# Fitting a helical minibinder to a DNA packaging protein

How does a binder grip a helical surface where nonpolar side chains lie among threonines and charged groups? It has to cover the greasy parts without leaving polar ones buried and unpaired. That was the problem on this DNA packaging protein from Eubacteriales, possibly a single domain of it.

Target: MIITLEEAKNLLRVDFEEDNGLIQTLINTIPQYLENKTGRPWDTDVINPLVKTLAGFLLKSWYDGSTPQLEKTIENIIATLTPMAR

Starting 91-residue binder: SFEELFEIIVEALIAVALEIEEASEAGDEEAVEELTELLEKLVDAYDYAAEVYEGEDDEEEEPIEKILETVKEIMEEVKEVVEEFRERLAQ

Predicted structure:
């Protein structure tokens, strides 16, 4: 699991429960999204620390809304992950 | 500028994450633990920069310099951990 609900809520600064289902749905989307973007799976037994960081940025983009700077950050990290053989 | 600040933090995040993977492959759990804590501090710095940037205020020049100083301190600690790790690996 790339990121847990508790971790996601902490980084999104959400302390209420009404959005747990939405946030969990977004979390569940991350593995396929990253595989589609990079060409390999990242939801493995050992999670790459950069992948976990990227998951956090993706959640902020999807839940809080994106900005040009956040989109640039996400693209930069994806571009870094894509050539990594693992 | 905030744009340059974000790029600096992202480059730092990438660099530390690569060092964590290298330390993990070498089996150096002490280095992994230390670098992971530093990575988390860099994420905190990014999050703070994003909060300040969202607030948008002419007074934001001072926060940029403070955040850069924090990132520099974190990266100096990373450098020390990496040097120790590489010395152990060289044996």
């Amino acid at each position: 699991m790339i990121i847990t609900l508790e971790e996601a809520k902490n980084l999104l600064r959400v302390d209420f429960e009404e959005d747990n289902g939405l946030i969990q749905t977004l979390i569940n989307t991350i593995p396929q999204y990253l595989e589609n973007k990079t060409g390999r799976p990242w939801d493995t037994d050992v999670i790459n620390p950069l992948v976990k960081t990227l998951a956090g940025f993706l959640l902020k983009s999807w839940y809080d809304g994106s900005t040009p700077q956040l989109e640039k950050t996400i693209e930069n990290i994806i571009a870094t992950l894509t050539p990594m053989a693992r | 500028s905030f744009e340059e600040l974000f790029e600096i933090i992202v480059e730092a995040l990438i660099a530390v994450a690569l060092e964590i993977e290298e330390a993990s492959e070498a089996g150096d759990e002490e280095a992994v633990e230390e670098l992971t804590e530093l990575l988390e501090k860099l994420v905190d710095a990014y999050d703070y920069a994003a909060e300040v940037y969202e607030g948008e205020d002419d007074e934001e020049e001072e926060p940029i310099e403070k955040i850069l100083e924090t990132v520099k301190e974190i990266m100096e600690e990373v450098k020390e951990v990496v040097e120790e790790f590489r010395e152990r690996l060289a044996q």

All structures and binding effects here came from computation, not measurement. Each variant was built on and compared with the parent, meaning the best design up to that point.

## The helices facing target Thr73 and Phe57

E3Y + V10Y came out far behind in the prediction. Binder Glu3 had only grazed target Gln69, while Val10 sat against target Thr73. The variant could not be placed with confidence. A tyrosine may not fit where valine did, but the two edits were not separated.

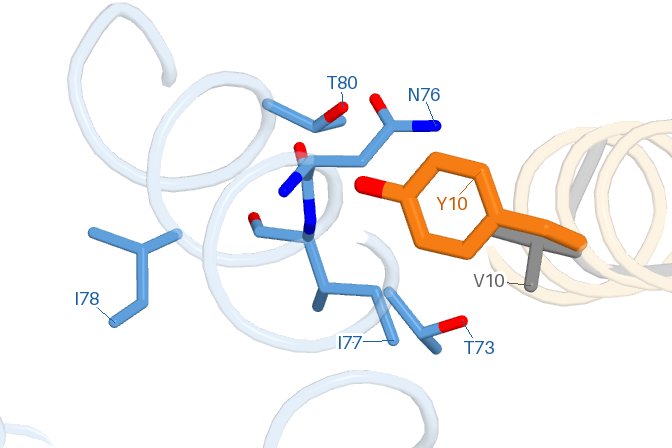
V10Y overlaid on the parent's pose near target Thr73, Asn76 and Ile77, with the old side chain gray, the new one orange and target residues blue. In every panel, a dashed line is a polar contact in that particular model; some don't hold up in repeat predictions, and the text doesn't count them.

F6L + L13Y + V43A scored below the parent. Binder Phe6 had rested on target Gln69 and Leu13 on Phe57, with Val43 just reaching Thr53. No reliable binding mode emerged, so shrinking two side chains and enlarging the third could not be judged individually.

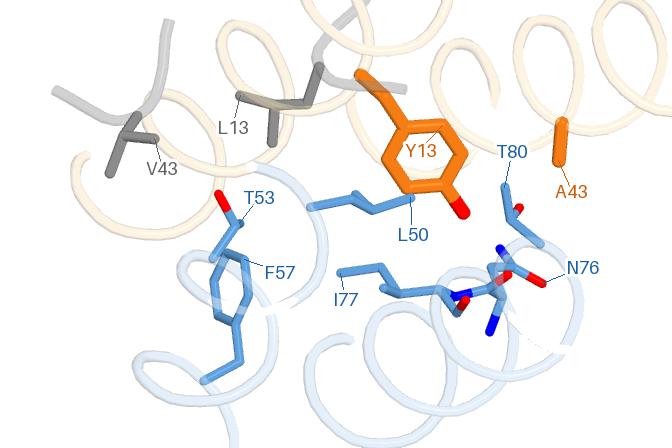
L13Y and V43A with target Thr53, Phe57 and Ile77.

L13W + E51W also fell behind, with no dependable placement. It put bulky indoles in place of binder Leu13, against target Phe57, and Glu51, which had paired with target Arg13. Crowding and a lost charge pair were both plausible causes.

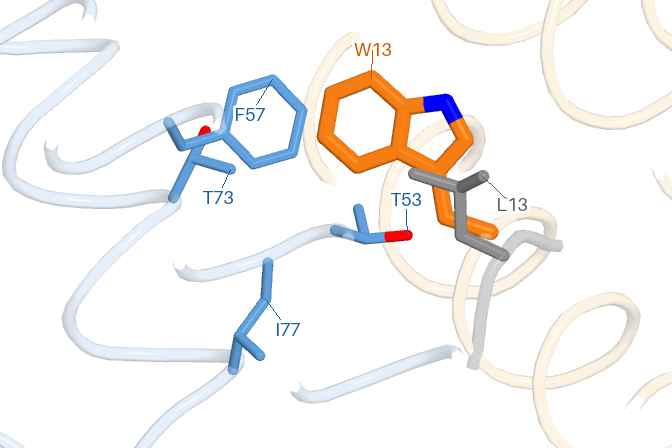
L13W among target Thr53, Phe57, Thr73 and Ile77.

F6N + V43T scored below the parent too, and its position remained uncertain. Both edits made nonpolar binder residues polar, one beside target Gln69 and one near Thr53. Polar neighbors do not guarantee hydrogen bonds, and nonpolar contact may have mattered more.

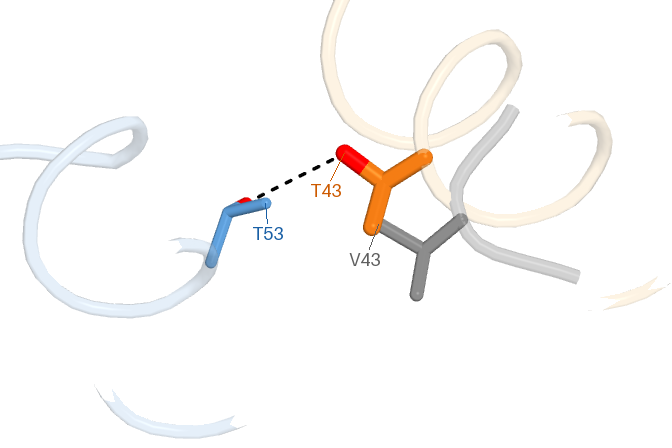
V43T beside target Thr53.

## Along helix 1, between target Pro49 and Lys72

S24Q + A90N came out far ahead in the prediction and became the parent. Binder Ser24 had lacked a steady contact, whereas the longer Gln24 brushed target Val46, Ile47 and Pro49. Binder Ala17 gained Pro49, although Leu18 lost Met84. Position 90, in helix 3, stayed clear of the target, so extra reach at 24 was the likelier explanation, though these light contacts hardly explained so large a gain.

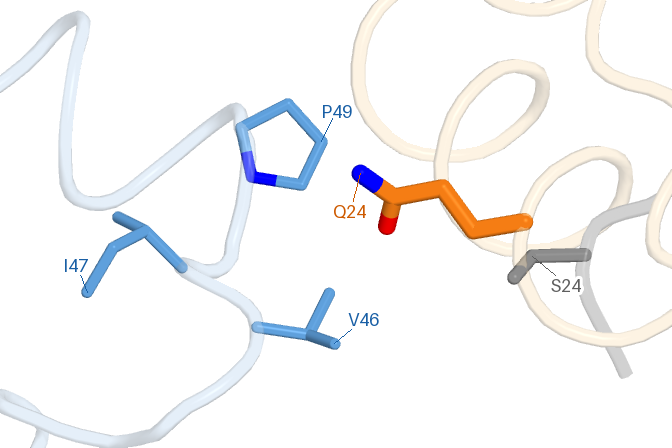
S24Q near target Val46, Ile47 and Pro49.

E7D + L13I scored above that parent and was kept. Binder Glu7 had by then lost its initial salt bridge to target Lys72, and the shorter Asp7 restored it. Ile13 lay against target Phe57 as leucine had, and binder Leu18 regained Met84. Better charge placement and a subtly different fit could both have helped.

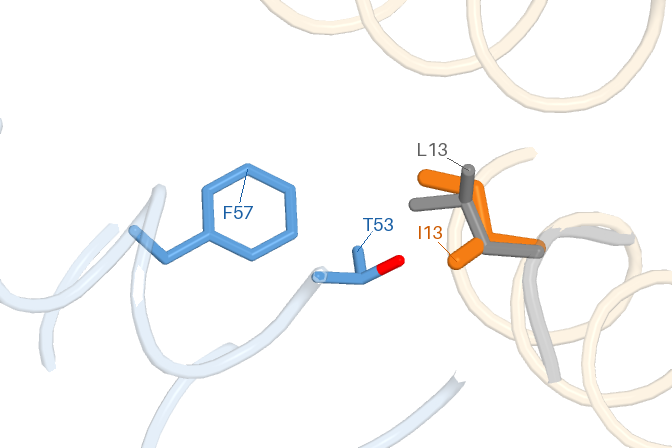
L13I with target Thr53 and Phe57.

With E3Q + E21M + E25S, the design dropped behind. Binder position 3 exchanged a salt bridge to target Lys72 for a hydrogen bond to Gln69. Met21 touched target Asn48, Pro49 and Met84 but lacked glutamate's hydrogen bond to Asn48, and position 25 made no steady contact either way. Binder Ile14 also lost Leu50, and Gln24 lost Pro49, perhaps outweighing what methionine added.

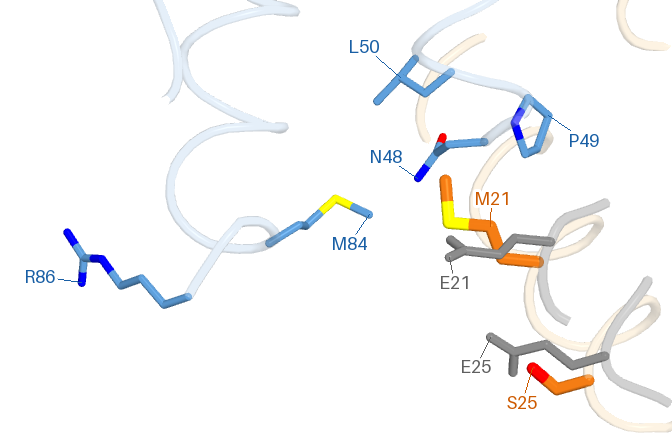
E21M and E25S with target Asn48, Pro49 and Met84.

E21Y + V43L + D58G came out ahead and was carried forward. Binder Tyr21 also gave up the hydrogen bond, but lay against target Asn48 and Pro49; aromatic rings often suit proline. Leu43 reached target Phe57, where valine had only skimmed Thr53 and Lys60. Binder Leu18 gained Leu50 as Ile13 loosened from Phe57. Loop position 58 stayed off the target, so improved packing seemed the likeliest cause.

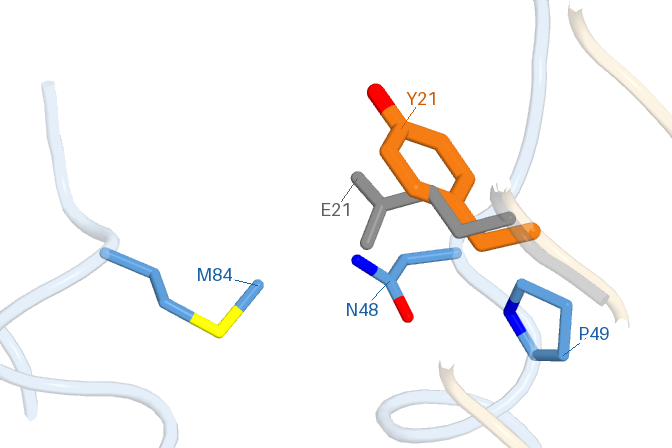
E21Y beside target Asn48, Pro49 and Met84.

Next, I20L + Y53E scored above the parent and replaced it. Binder Leu20 covered target Pro49 as isoleucine had, and position 53, in helix 2, had no steady contact before or after. Binder Glu51 recovered its salt bridge to target Arg13. The edited residues' own contacts did not explain the gain.

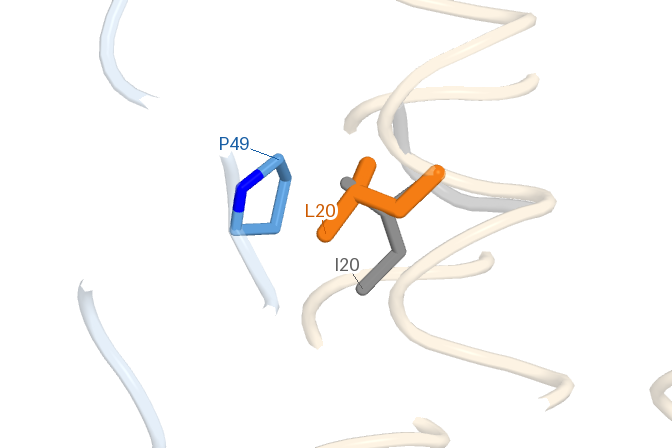
I20L against target Pro49.

## The patch around target Leu50

V10A + L18A came out behind in the prediction. Binder Ala10 scarcely reached target Thr73, which valine had covered, and Ala18 lost leucine's contacts with target Leu50 and Met84. Two methyl groups probably left too much surface unfilled.

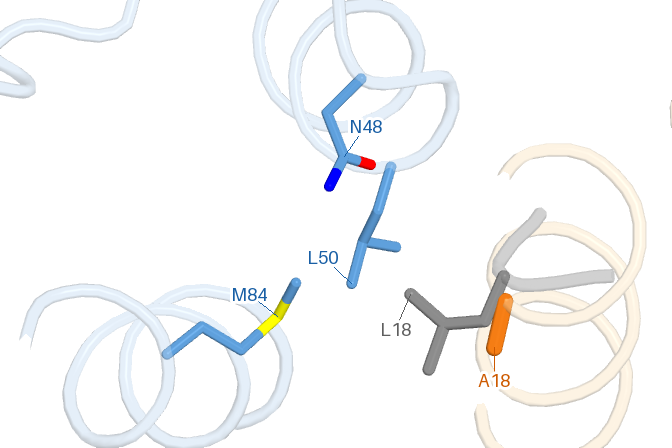
L18A near target Asn48, Leu50 and Met84.

A17I + E51Q scored far below the parent. Binder Ile17 kept alanine's contacts with target Pro49 and Leu50 and added Thr53. However, binder Ile14 and Leu18 both lost Leu50, and Leu18 lost Met84, suggesting that the branched side chain propped the helix away. Neutral Gln51 also gave up the salt bridge to target Arg13.

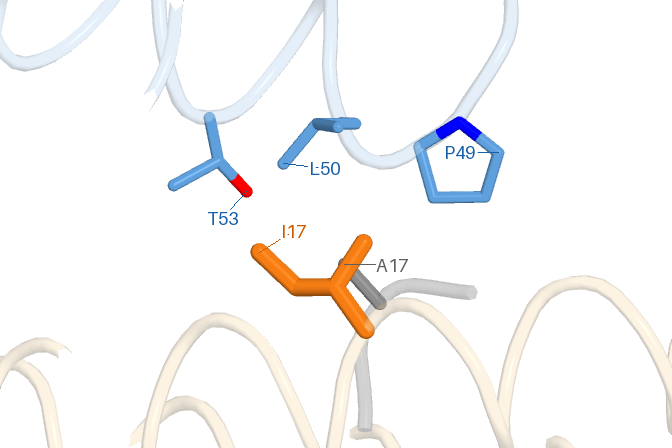
A17I with target Pro49, Leu50 and Thr53.

A17I + L18I + Y46H likewise finished far behind, without a trustworthy binding mode. Besides altering both binder residues over target Leu50, it replaced Tyr46, which had contacted target Phe57 and Thr73 and hydrogen-bonded to the latter. Crowding at 17 may have recurred, and histidine may have been too short to do tyrosine's job.

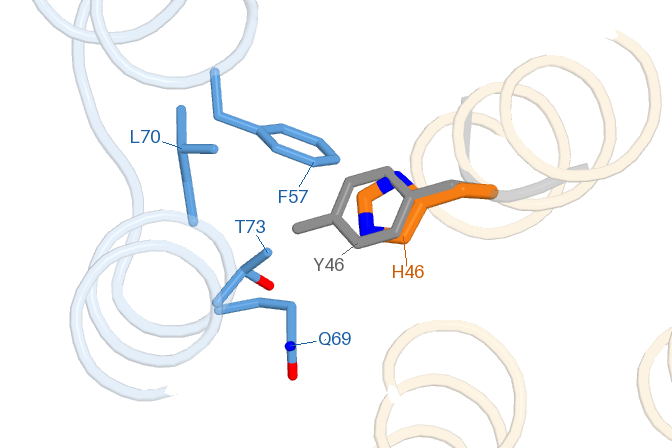
Y46H overlaid on the parent's pose near target Phe57, Leu70 and Thr73.

## Helix 2 and the rim of the site

F6L + L39H scored far below the parent. Binder Leu6 still met target Gln69, and Asp7 gained a hydrogen bond to it. His39 pressed against target Thr53 and hydrogen-bonded to it, where leucine had made only slight contact. Binder Tyr46, though, lost its packing against Thr73. The new bonds may not have repaid the cost of burying polar groups and disturbing that tyrosine.

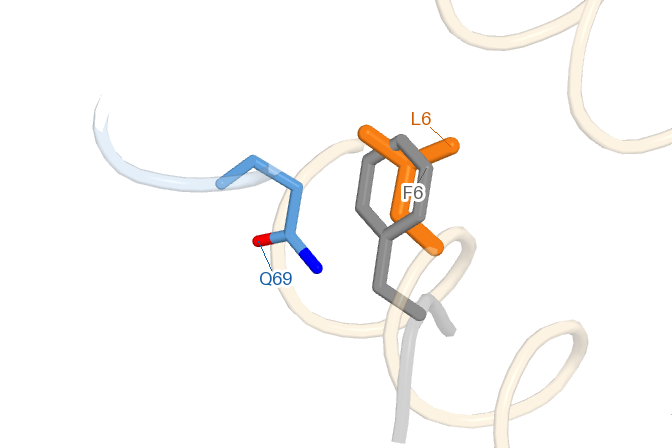
F6L beside target Gln69.

I13L + Y21E + L43V, which restored three starting residues, came out behind. Binder Leu13 regained target Phe57 and Glu21 its hydrogen bond to Asn48, but Val43 fell short of Phe57 and Leu18 lost Leu50. This supported the newer trio as a set, without singling out a member.

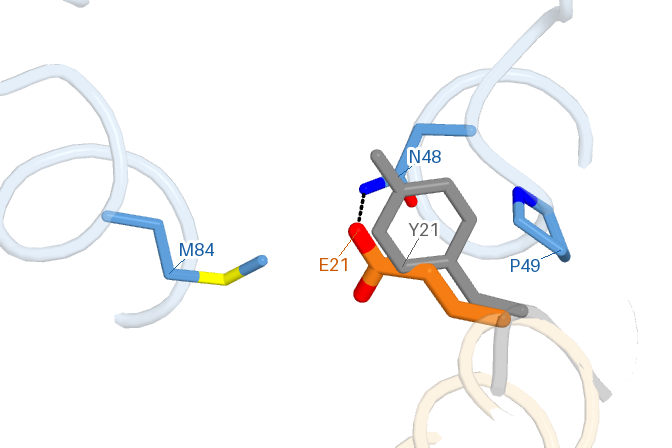
Y21E with target Asn48, Pro49 and Met84.

Q24M + E53M scored about level with the parent and was not adopted. Binder Met24 leaned on target Pro49 as glutamine had, suggesting that reach mattered more than the amide. Met53 made a glancing new contact with target Gln69, while binder Glu51 lost its bridge to Arg13.

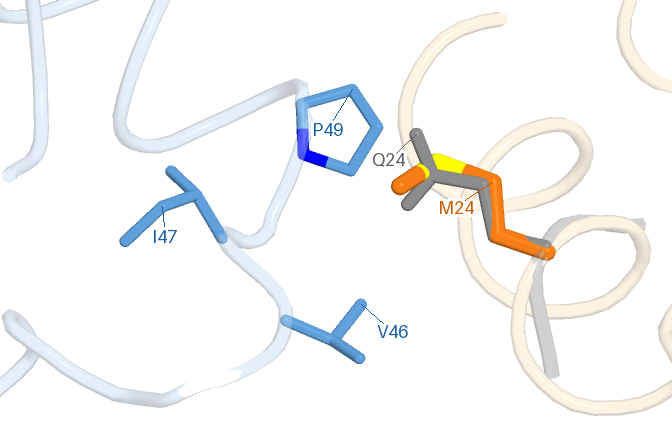
Q24M near target Val46, Ile47 and Pro49.

F2A + A49L made essentially no difference, and the parent stayed. Neither binder position held a steady target contact before or after. The bridge from binder Glu51 to target Arg13 vanished again, hinting that it contributed little.

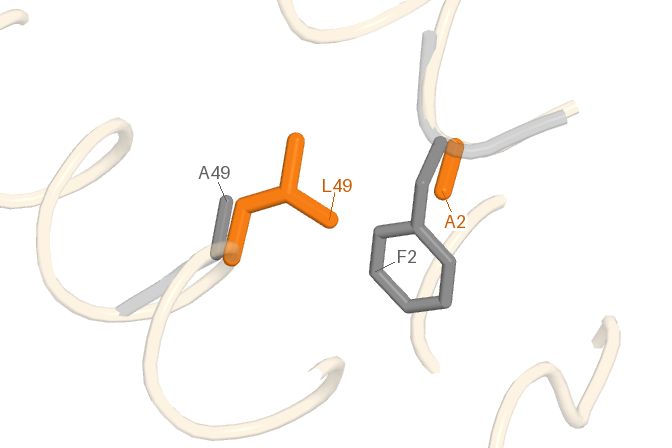
F2A and A49L, with no target residue close enough to be drawn.

Q24W + D47A came out far behind and could not be positioned reliably. Binder Gln24 had rested on target Pro49, and Asp47 had formed salt bridges with both target Arg13 and Lys60. The indole may have been too bulky, or the missing carboxylate may have left two positive charges unpartnered.

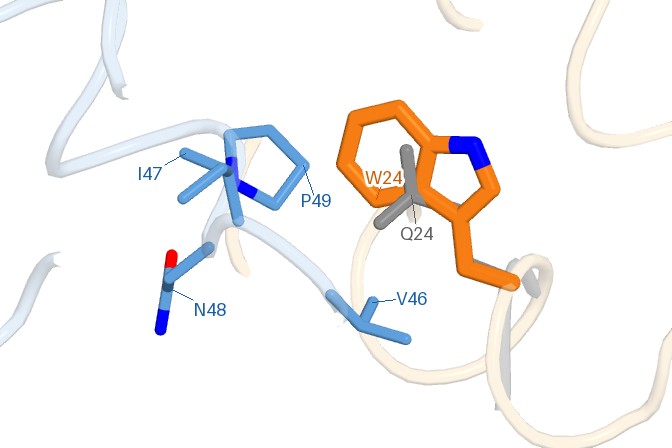
Q24W overlaid on the parent's pose near target Val46, Ile47, Asn48 and Pro49.

## The whole interface

The best design carried S24Q + A90N, E7D + L13I, E21Y + V43L + D58G and I20L + Y53E. It came out far ahead of the start, with a confidently predicted interface.

Its sequence: SFEELFDIIVEAIIAVALELYEAQEAGDEEAVEELTELLEKLLDAYDYAAEVEEGEDGEEEEPIEKILETVKEIMEEVKEVVEEFRERLNQ

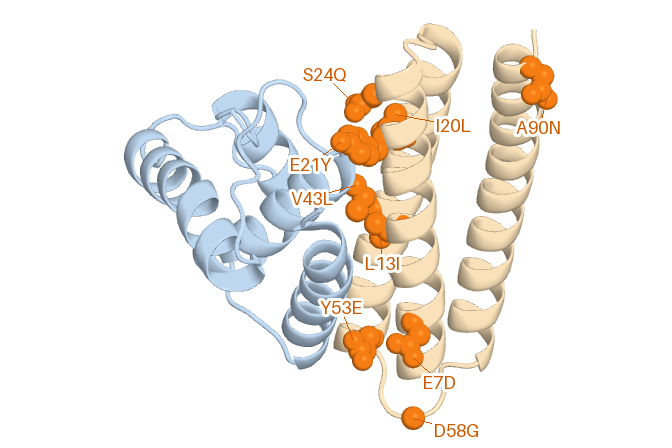
The final complex, with the target pale blue, the binder pale orange and side chains that differ from the start as orange spheres.

Because edits came in groups, preferences at single positions remained inferences. The predictions favored a close nonpolar fit along binder helix 1: Phe6 on target Gln69, Val10 on Thr73, Ile14 on Leu50 and Ile77, a small Ala17 on Pro49 and Leu50, and Leu18 on Leu50 and Met84. Target Pro49 was further surrounded by binder Leu20, Tyr21 and a long, flexible glutamine or methionine at 24.

On helix 2, they favored Leu43 and Tyr46 against target Phe57, with the tyrosine also hydrogen-bonding to Thr73. Acidic binder residues met the target's positive charges: Glu3 and Asp7 at Lys72, Asp47 at Arg13 and Lys60, and, less consistently, Glu51 at Arg13.

The changes to avoid, going by the variants predicted to bind less well, were large aromatics at binder positions 10, 13 and 24, isoleucine at 17, smaller side chains at 6, 10, 18, 43 and 46, histidine at 39, and loss of the charge at 3 or 47.